The target is a DUF4251 domain-containing protein from Bacteroidota.

Target sequence: MKSKIFYALSICNLLAFSFYLFSFSKKENTKVVDFQDKIIKVRGIVVVDSLGVERVIIGSHLPEPNLSSYGSRLNSRDKVGVSGVMLYDAEGQERGGYVTDDGLGNAFLSLDSKTNMQLLLLSEPQGAAAIMLNDHDRKNTITLSTSDGNASVKLKKNDKNIKLYENEK

Starting minibinder sequence: MSDEEIKEILIKIIKELKKIAFELKAEIVKKVGSGDSDEDDIEEDMQILSEVQTLIINNRLEYNALQ

The two are predicted to dock like this:
């Protein structure tokens, strides 16, 4: 009787240990998840670096990145939001995005330094389009725009507007 | 005030500043897209956005100093 109980307990321990080793084996099986021929429907994707900083957010009504926790982000859905791709640097500063906005329906791409929007590519729903290029203090800028039968190129150099063309008849 | 309480306040400030920066960026996009925008008005908004982005950095640095 007691020897049968001893063997039963020994077998249970071997099974538990085998199960434990199986768990480690699955953990070490590092492979890329393959979604070949599938469409994945999600609200968003958050890409984090090894320090947990959120570096890319893809989705609808894009949230602010978390500074310290997943559950504490400010959600912009209570106001005009954007949907698309948002980029953050290693310090968590927003460096740009490629988005549509919910208010006016603009489609735009922006690229920022840490303290200045330096590139803007824009298309509005009624068909206006613009490109802005700014240096760090915006004393040197280039703006291309089309709107309502008008086209312009504006150059600012050393904080002075430079006339590039004359209006012709 | 404990470090954790200060961190919670800094997170709230950063979140509000990011909301303001987002609204400013949307307003700048609107003005650029209109085609009739006053260059000085757009520059004023760009300067305010830059100042808000700087405040976000400064508050983030204060938050990180408490980690």
């Amino acid at each position: 009787m007691k020897s049968k109980i001893f063997y039963a307990l020994s077998i249970c321990n071997l099974l538990a240990f085998s199960f434990y080793l199986f768990s480690f084996s699955k953990k070490e099986n590092t492979k890329v998840v393959d979604f070949q021929d599938k469409i994945i429907k999600v609200r968003g994707i958050v890409v984090v670096d090894s320090l947990g900083v959120e570096r890319v957010i893809i989705g609808s009504h894009l949230p602010e990145p978390n500074l310290s926790s997943y559950g504490s982000r400010l959600n912009s859905r209570d106001k005009v939001g954007v949907s698309g791709v948002m980029l953050y640097d290693a310090e968590g500063q927003e460096r740009g995005g490629y988005v549509t906005d919910d208010g006016l329906g603009n489609a735009f791409l922006s690229l920022d330094s840490k303290t200045n929007m330096q590139l803007l590519l824009l298309s509005e729903p009624q068909g206006a389009a613009a490109i802005m290029l700014n240096d760090h203090d915006r004393k040197n800028t280039i703006t291309l725009s089309t709107s309502d039968g008008n086209a312009s190129v504006k150059l600012k150099k050393n904080d002075k507007n430079i006339k590039l063309y004359e209006n012709e008849k | 005030m404990s470090d954790e309480e200060i961190k919670e306040i800094l997170i709230k400030i950063i979140k509000e500043l990011k909301k303001i920066a987002f609204e400013l960026k949307a307003e700048i996009v609107k003005k650029v897209g209109s085609g009739d925008s006053d260059e000085d008005d757009i520059e004023e908004d760009m300067q305010i956005l830059s100042e808000v982005q700087t405040l976000i950095i400064n508050n983030r640095l204060e938050y990180n100093a408490l980690q």

Every structure and binding effect described here is a computed prediction, not a measurement.

If we make I42K in the binder's second helix, where the isoleucine only grazes the target's M132, do we lose affinity? Yes, predicted affinity falls sharply, and we keep the starting design. The variant cannot be placed on the target with any confidence, so there are no new contacts to read. That faint touch on M132 hardly explains so large a loss. One possibility is that lysine brings a charge into a spot that needs to stay nonpolar, either for docking or for the binder's own fold.

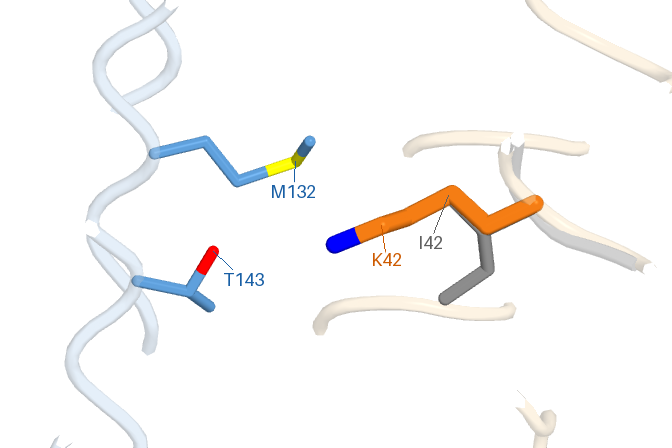
I42K laid onto the earlier design's pose near target M132 and T143, with the old side chain gray, the new one orange and target residues blue. Only one of the repeated predictions is pictured each time, with dashes for its possible hydrogen bonds; a bond that most other predictions lack is treated as absent in the text.

In the binder's first helix, F22 rests against the target's V80, G81 and V82. Would the binder bind better or worse after F22M? Better, by prediction, and the replacement is carried forward. Methionine keeps V82 and reaches M86 on a target strand. Elsewhere, binder I28 picks up target M117, while binder V32 lets go of target L120. A flexible hydrophobic chain may follow this surface more easily than a rigid ring.

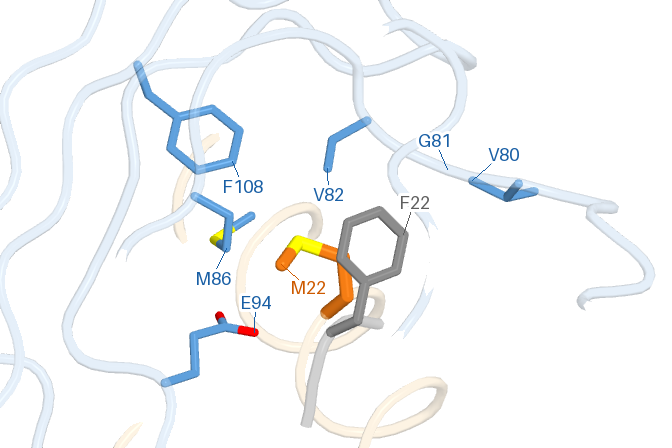
F22M among target residues V80, G81, V82 and M86.

What is the verdict on K15S, which shortens a first-helix lysine lying against the target's L74? It is predicted to be beneficial, so S15 joins M22 in the best design so far. The serine hydrogen-bonds to target E64. Binder K19 also meets target P63, though binder I11 loses target L67. A small polar side chain probably suits these target loops because it can make a hydrogen bond at close range without crowding them.

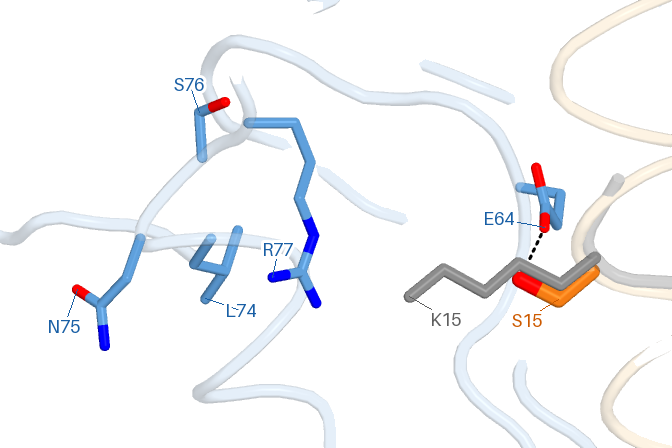
K15S with target residues E64, L74, S76 and R77.

The binder's A26, also on the first helix, just brushes the target's D101. How does A26I alter the way the binder recognises the target? Modelled recognition improves, and we keep I26. Isoleucine settles against target V82, right beside binder M22. Binder I11 and E23 gain contacts with target L74 and V80 respectively, while the recent contact with target P63 goes. The likely benefit is that a larger nonpolar side chain fills space that alanine leaves empty.

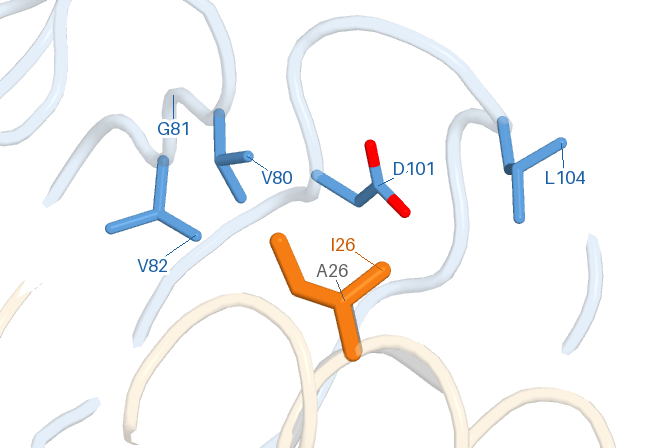
A26I with target residues V80, V82, D101 and L104.

Should K19Y, at a first-helix lysine that skims the target's S76, make an affinity-maturation shortlist? It is optional, since predicted binding seems unaffected. Tyrosine leans on target K79, but this contact with a loop apparently adds little. The best design so far keeps K19.

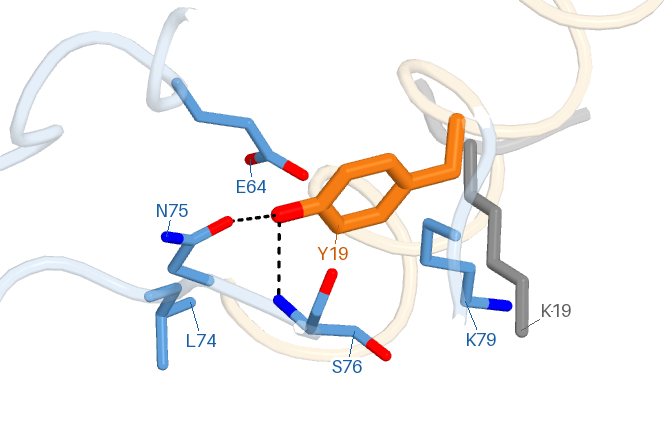
K19Y near target residues L74, S76 and K79.

Next door, the binder's K18 lies against the target's E64 and forms a salt bridge with it. Is K18R something we'd regret ordering? No, it improves predicted binding and is carried forward. Arginine lies along target E64 and P65 and hydrogen-bonds to the backbone of target G92, while its own backbone bonds to target R77. Binder S15 gains contacts with target L74 and S76.

The salt bridge to E64 disappears, as does one between binder K25 and target E94. The gain may therefore come from the way this stretch of helix sits among the target's loops, more than from charge pairing.

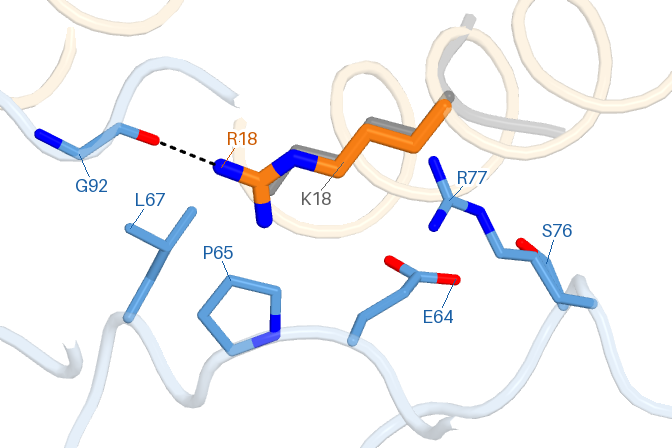
K18R with target residues E64, P65, R77 and G92.

On the second helix, binder Q53 touches the target's T115 and hydrogen-bonds to target D112 and the backbone of N116, while its own backbone bonds to target Q93. If we make Q53M, do we lose affinity? No, computed affinity is kept, though without a gain Q53 stays. Methionine preserves the backbone bond to Q93 and fits against D112, T115 and N116. Either packing makes up for the lost side-chain hydrogen bonds, or those bonds are worth little to begin with.

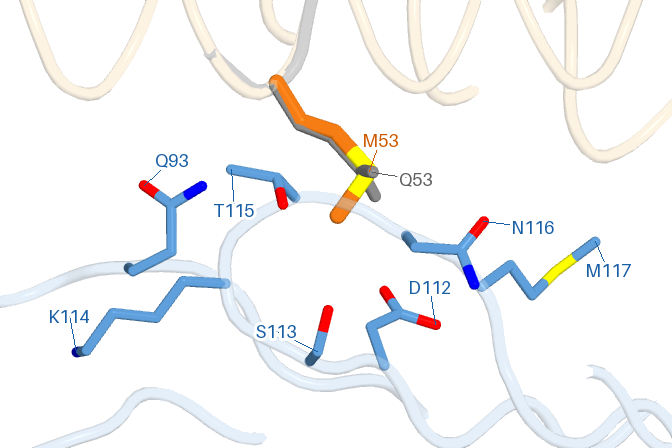
Q53M with target residues Q93, D112, T115 and N116.

By now the binder's S15 hydrogen-bonds to the target's E64 and S76 and touches L74. Would binding be better or worse after S15K, which restores the original lysine? Worse, according to the prediction, so S15 stays. Lysine merely rests against E64, without the serine's hydrogen bonds. Binder M22 also loses target R77 and V80, and binder I26 loses target F108, although the bridge from binder K25 to target E94 returns. Serine has now beaten lysine in two backgrounds, which suggests that a long side chain here disturbs the seating of the first helix.

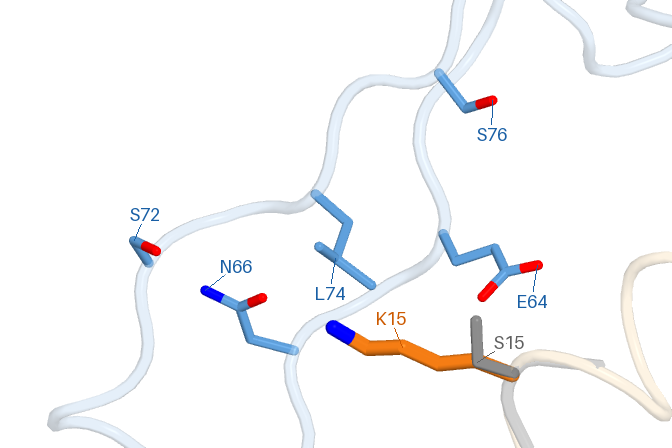
S15K with target residues E64, L74 and S76.

What is the verdict on D45T, at a second-helix position with no lasting contact with the target? The predicted effect is neutral, and D45 is retained. Threonine makes no lasting contact either, which probably explains the indifference. Elsewhere, binder K25 regains its salt bridge to target E94 and binder I28 slips off target M117, with no evident net effect.

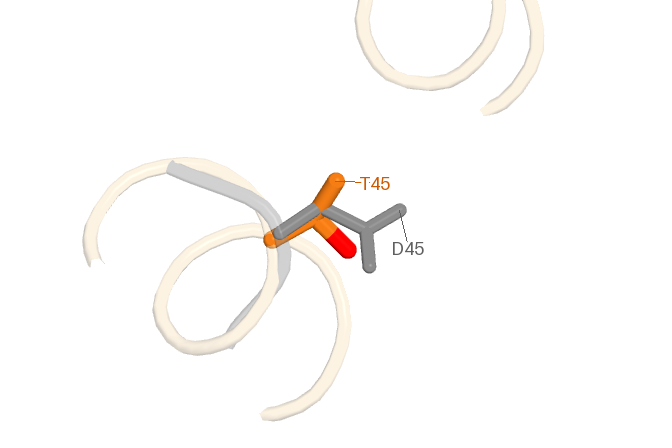
D45T, with no target residue close enough to be drawn.

The binder's E39, on the second helix, forms a salt bridge with the target's K154. How does E39D alter recognition? Modelled recognition is essentially unchanged, and we stay with E39. Aspartate is one carbon shorter but makes the same bridge, so the target's flexible lysine seems able to accommodate either acid.

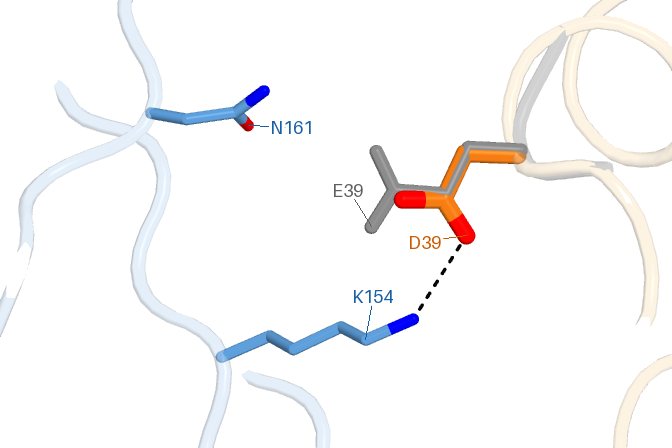
E39D with target residues K154 and N161.

Does E16M, at a first-helix glutamate only just within reach of the target's S76, deserve a place in affinity maturation? We can take it or leave it, as computed binding seems unaffected, and the best design so far keeps E16. Methionine has the same glancing contact with S76. A more hydrophobic side chain presumably gains nothing when it finds no nonpolar surface to cover.

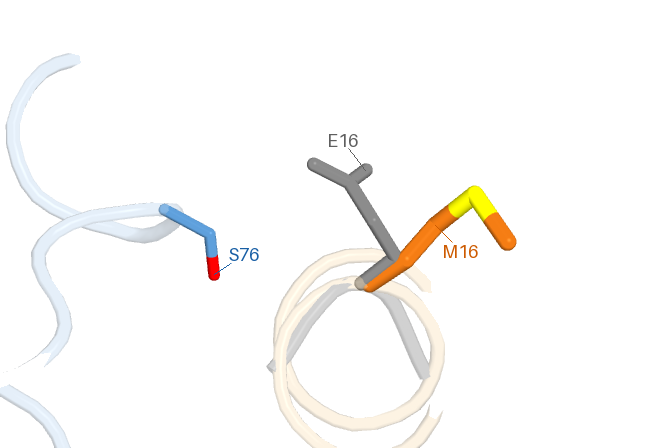
E16M beside target residue S76.

This round returns to binder Q53 and its contacts with the target's Q93, D112, T115 and N116. Would we regret ordering Q53W? Not really, because predicted binding is about the same, but it is not adopted. Tryptophan spreads over target D112, T115, N116 and M117 and gives up the glutamine's hydrogen bonds. Contacts shift on the first helix too, where binder R18 gains a salt bridge to target E64 and binder M22 loses target V80 and M86. With glutamine, methionine and tryptophan faring alike, the position looks tolerant of both size and polarity.

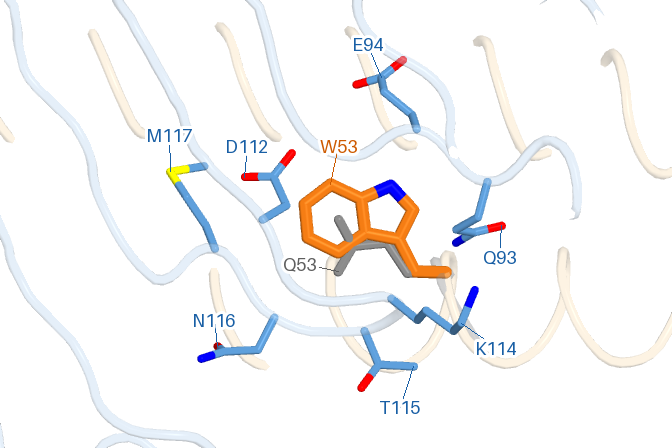
Q53W with target residues D112, T115, N116 and M117.

The binder's K19 now sits against the target's S76. If we make K19R, do we lose affinity? No, affinity is expected to hold level, and K19 remains. Arginine touches both S76 and R77 of the target. Binder I11 gains target S68, while binder M22 loses target V80. As with tyrosine here, reaching another loop residue seems to bring no net benefit.

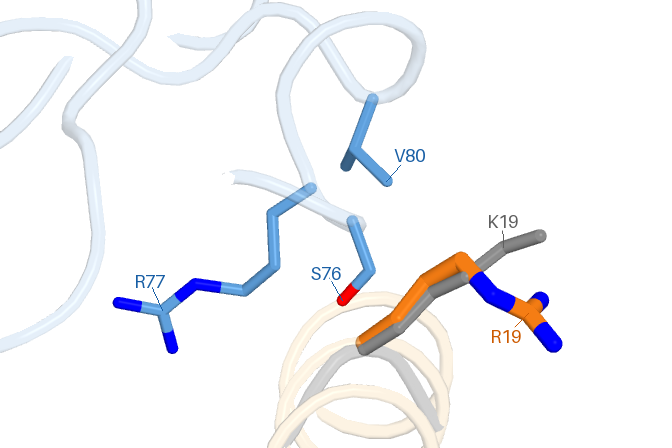
K19R with target residues S76, R77 and V80.

Early in the first helix, binder E8 makes only faint contact with the target's Y70. Would the binder bind better or worse after E8L? Neither, as the prediction is for similar binding, so we keep E8. Leucine does lie against the tyrosine, a reasonable chemical match, but the contact may be too peripheral to matter.

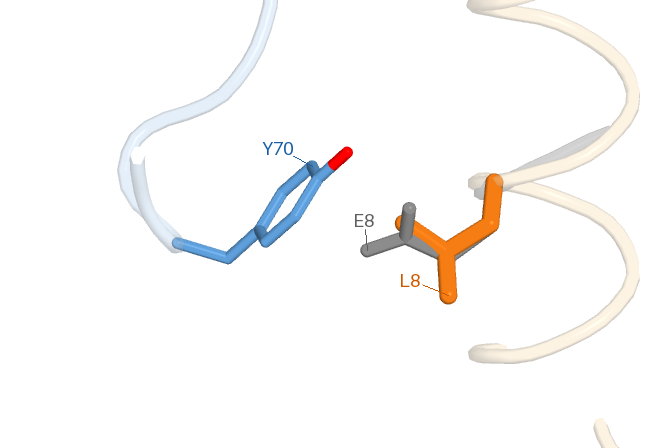
E8L beside target residue Y70.

Binder R18 touches the target's E64 and P65 and has hydrogen bonds with target R77 and G92. What is the verdict on R18Q? It is computed to be neutral, and R18 stays. Glutamine keeps the E64 contact and the bond from its own backbone to R77. It loses P65 and G92, but binder R60 now bonds to the backbone of that glycine.

This sharpens our reading of K18R, because a positive charge appears unnecessary here. Arginine and glutamine share the backbone bond to R77 that lysine lacks, so the placement of the helix may be what counts.

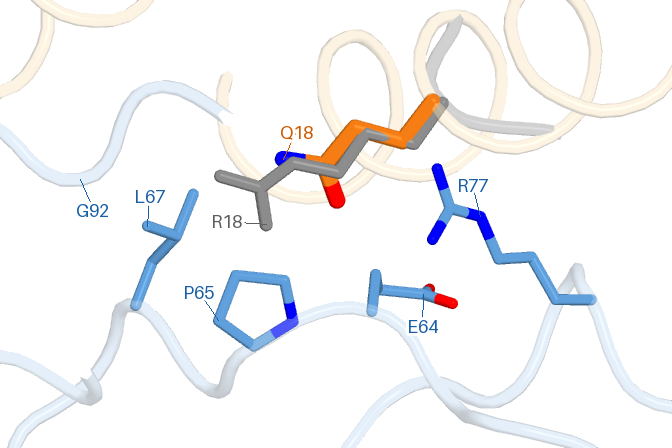
R18Q with target residues E64, P65, R77 and G92.

On the second helix, binder L49 lightly brushes the target's M117. How does L49Y change the way the binder recognises the target? Predicted recognition is much as before, and the replacement is left out. Tyrosine makes fuller contact with M117, while the first helix rearranges its contacts just as it does with Q53W, including the loss of target V80 and M86 by binder M22. Gains and losses may simply cancel.

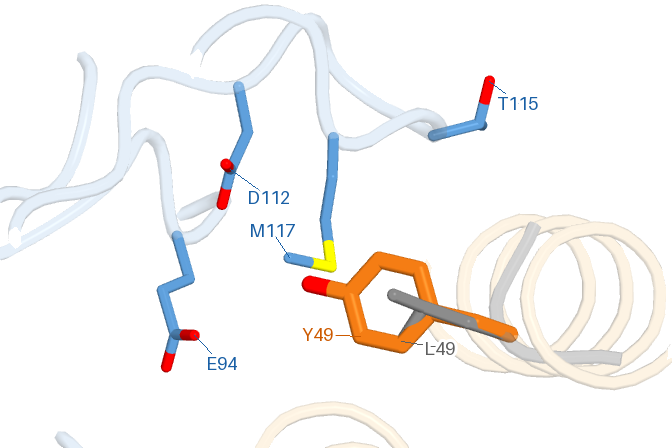
L49Y with target residues E94, D112, T115 and M117.

The binder's V29, on the first helix, nestles against N106, F108, L120 and L122 on the target's strands. Is V29A worth including in affinity maturation? It is optional, with predicted binding apparently unaffected, and V29 stays. Alanine holds on to F108 alone. Binder V32 picks up target L120, which may partly compensate, while binder M22 loses target V80. The contacts don't fully explain why trimming such a well-connected residue costs so little.

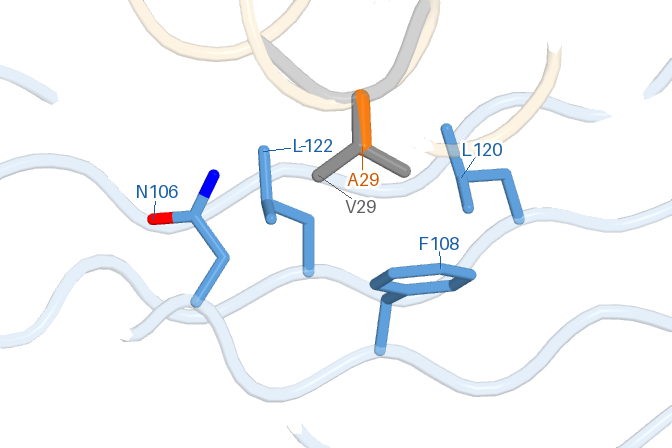
V29A with target residues N106, F108, L120 and L122.

The best design overall carries F22M, K15S, A26I and K18R. It is predicted to bind far better than the starting design, and its interface is modelled with confidence.

Final sequence: MSDEEIKEILIKIISELRKIAMELKIEIVKKVGSGDSDEDDIEEDMQILSEVQTLIINNRLEYNALQ

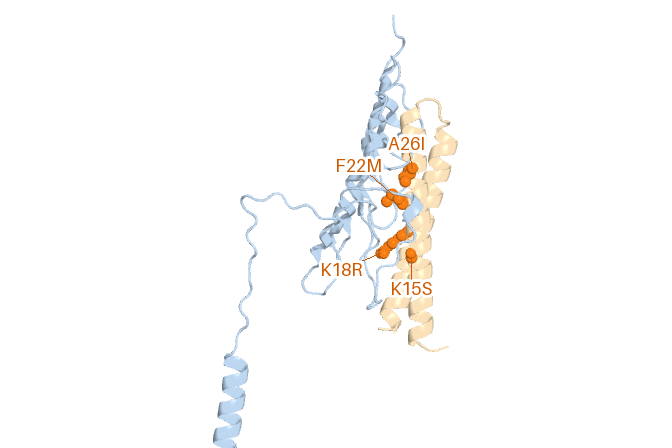
The whole final complex, with the target pale blue, the binder pale orange and the side chains that differ from the start as orange spheres.

So what does this target want from a binder? The predictions favor a close fit along the binder's first helix, where all the improvements lie. Facing the target's loops, they prefer a small hydrogen-bonding serine at position 15, next to target E64 and S76. At position 18, arginine beats lysine, and glutamine does about as well as arginine. Further along they favor hydrophobic side chains, with flexible methionine at 22 and branched isoleucine at 26 covering the target's V82 and reaching M86 and F108.

The rest of the modelled interface includes salt bridges from binder K25, E39 and E43 to target D112, K154 and R138 respectively. Binder V29 and V32 lie on the target's strands, M46 meets target M117, and Q53, I57 and R60 line the target loops around Q93 and T115. Of these binder positions, only 29, 39 and 53 are tested, and they accept a smaller side chain, a shorter acid and large nonpolar side chains respectively. The importance of the others is inferred from contacts alone.

The predictions argue against lysine at binder position 15 and, most strongly, at 42, where isoleucine is worth keeping despite its slight contact with the target. They show no clear reward for the replacements tried at 8, 16, 19, 45 and 49, even where those add a contact. What they favor is matching side-chain size and polarity to the target at positions 15, 18, 22 and 26.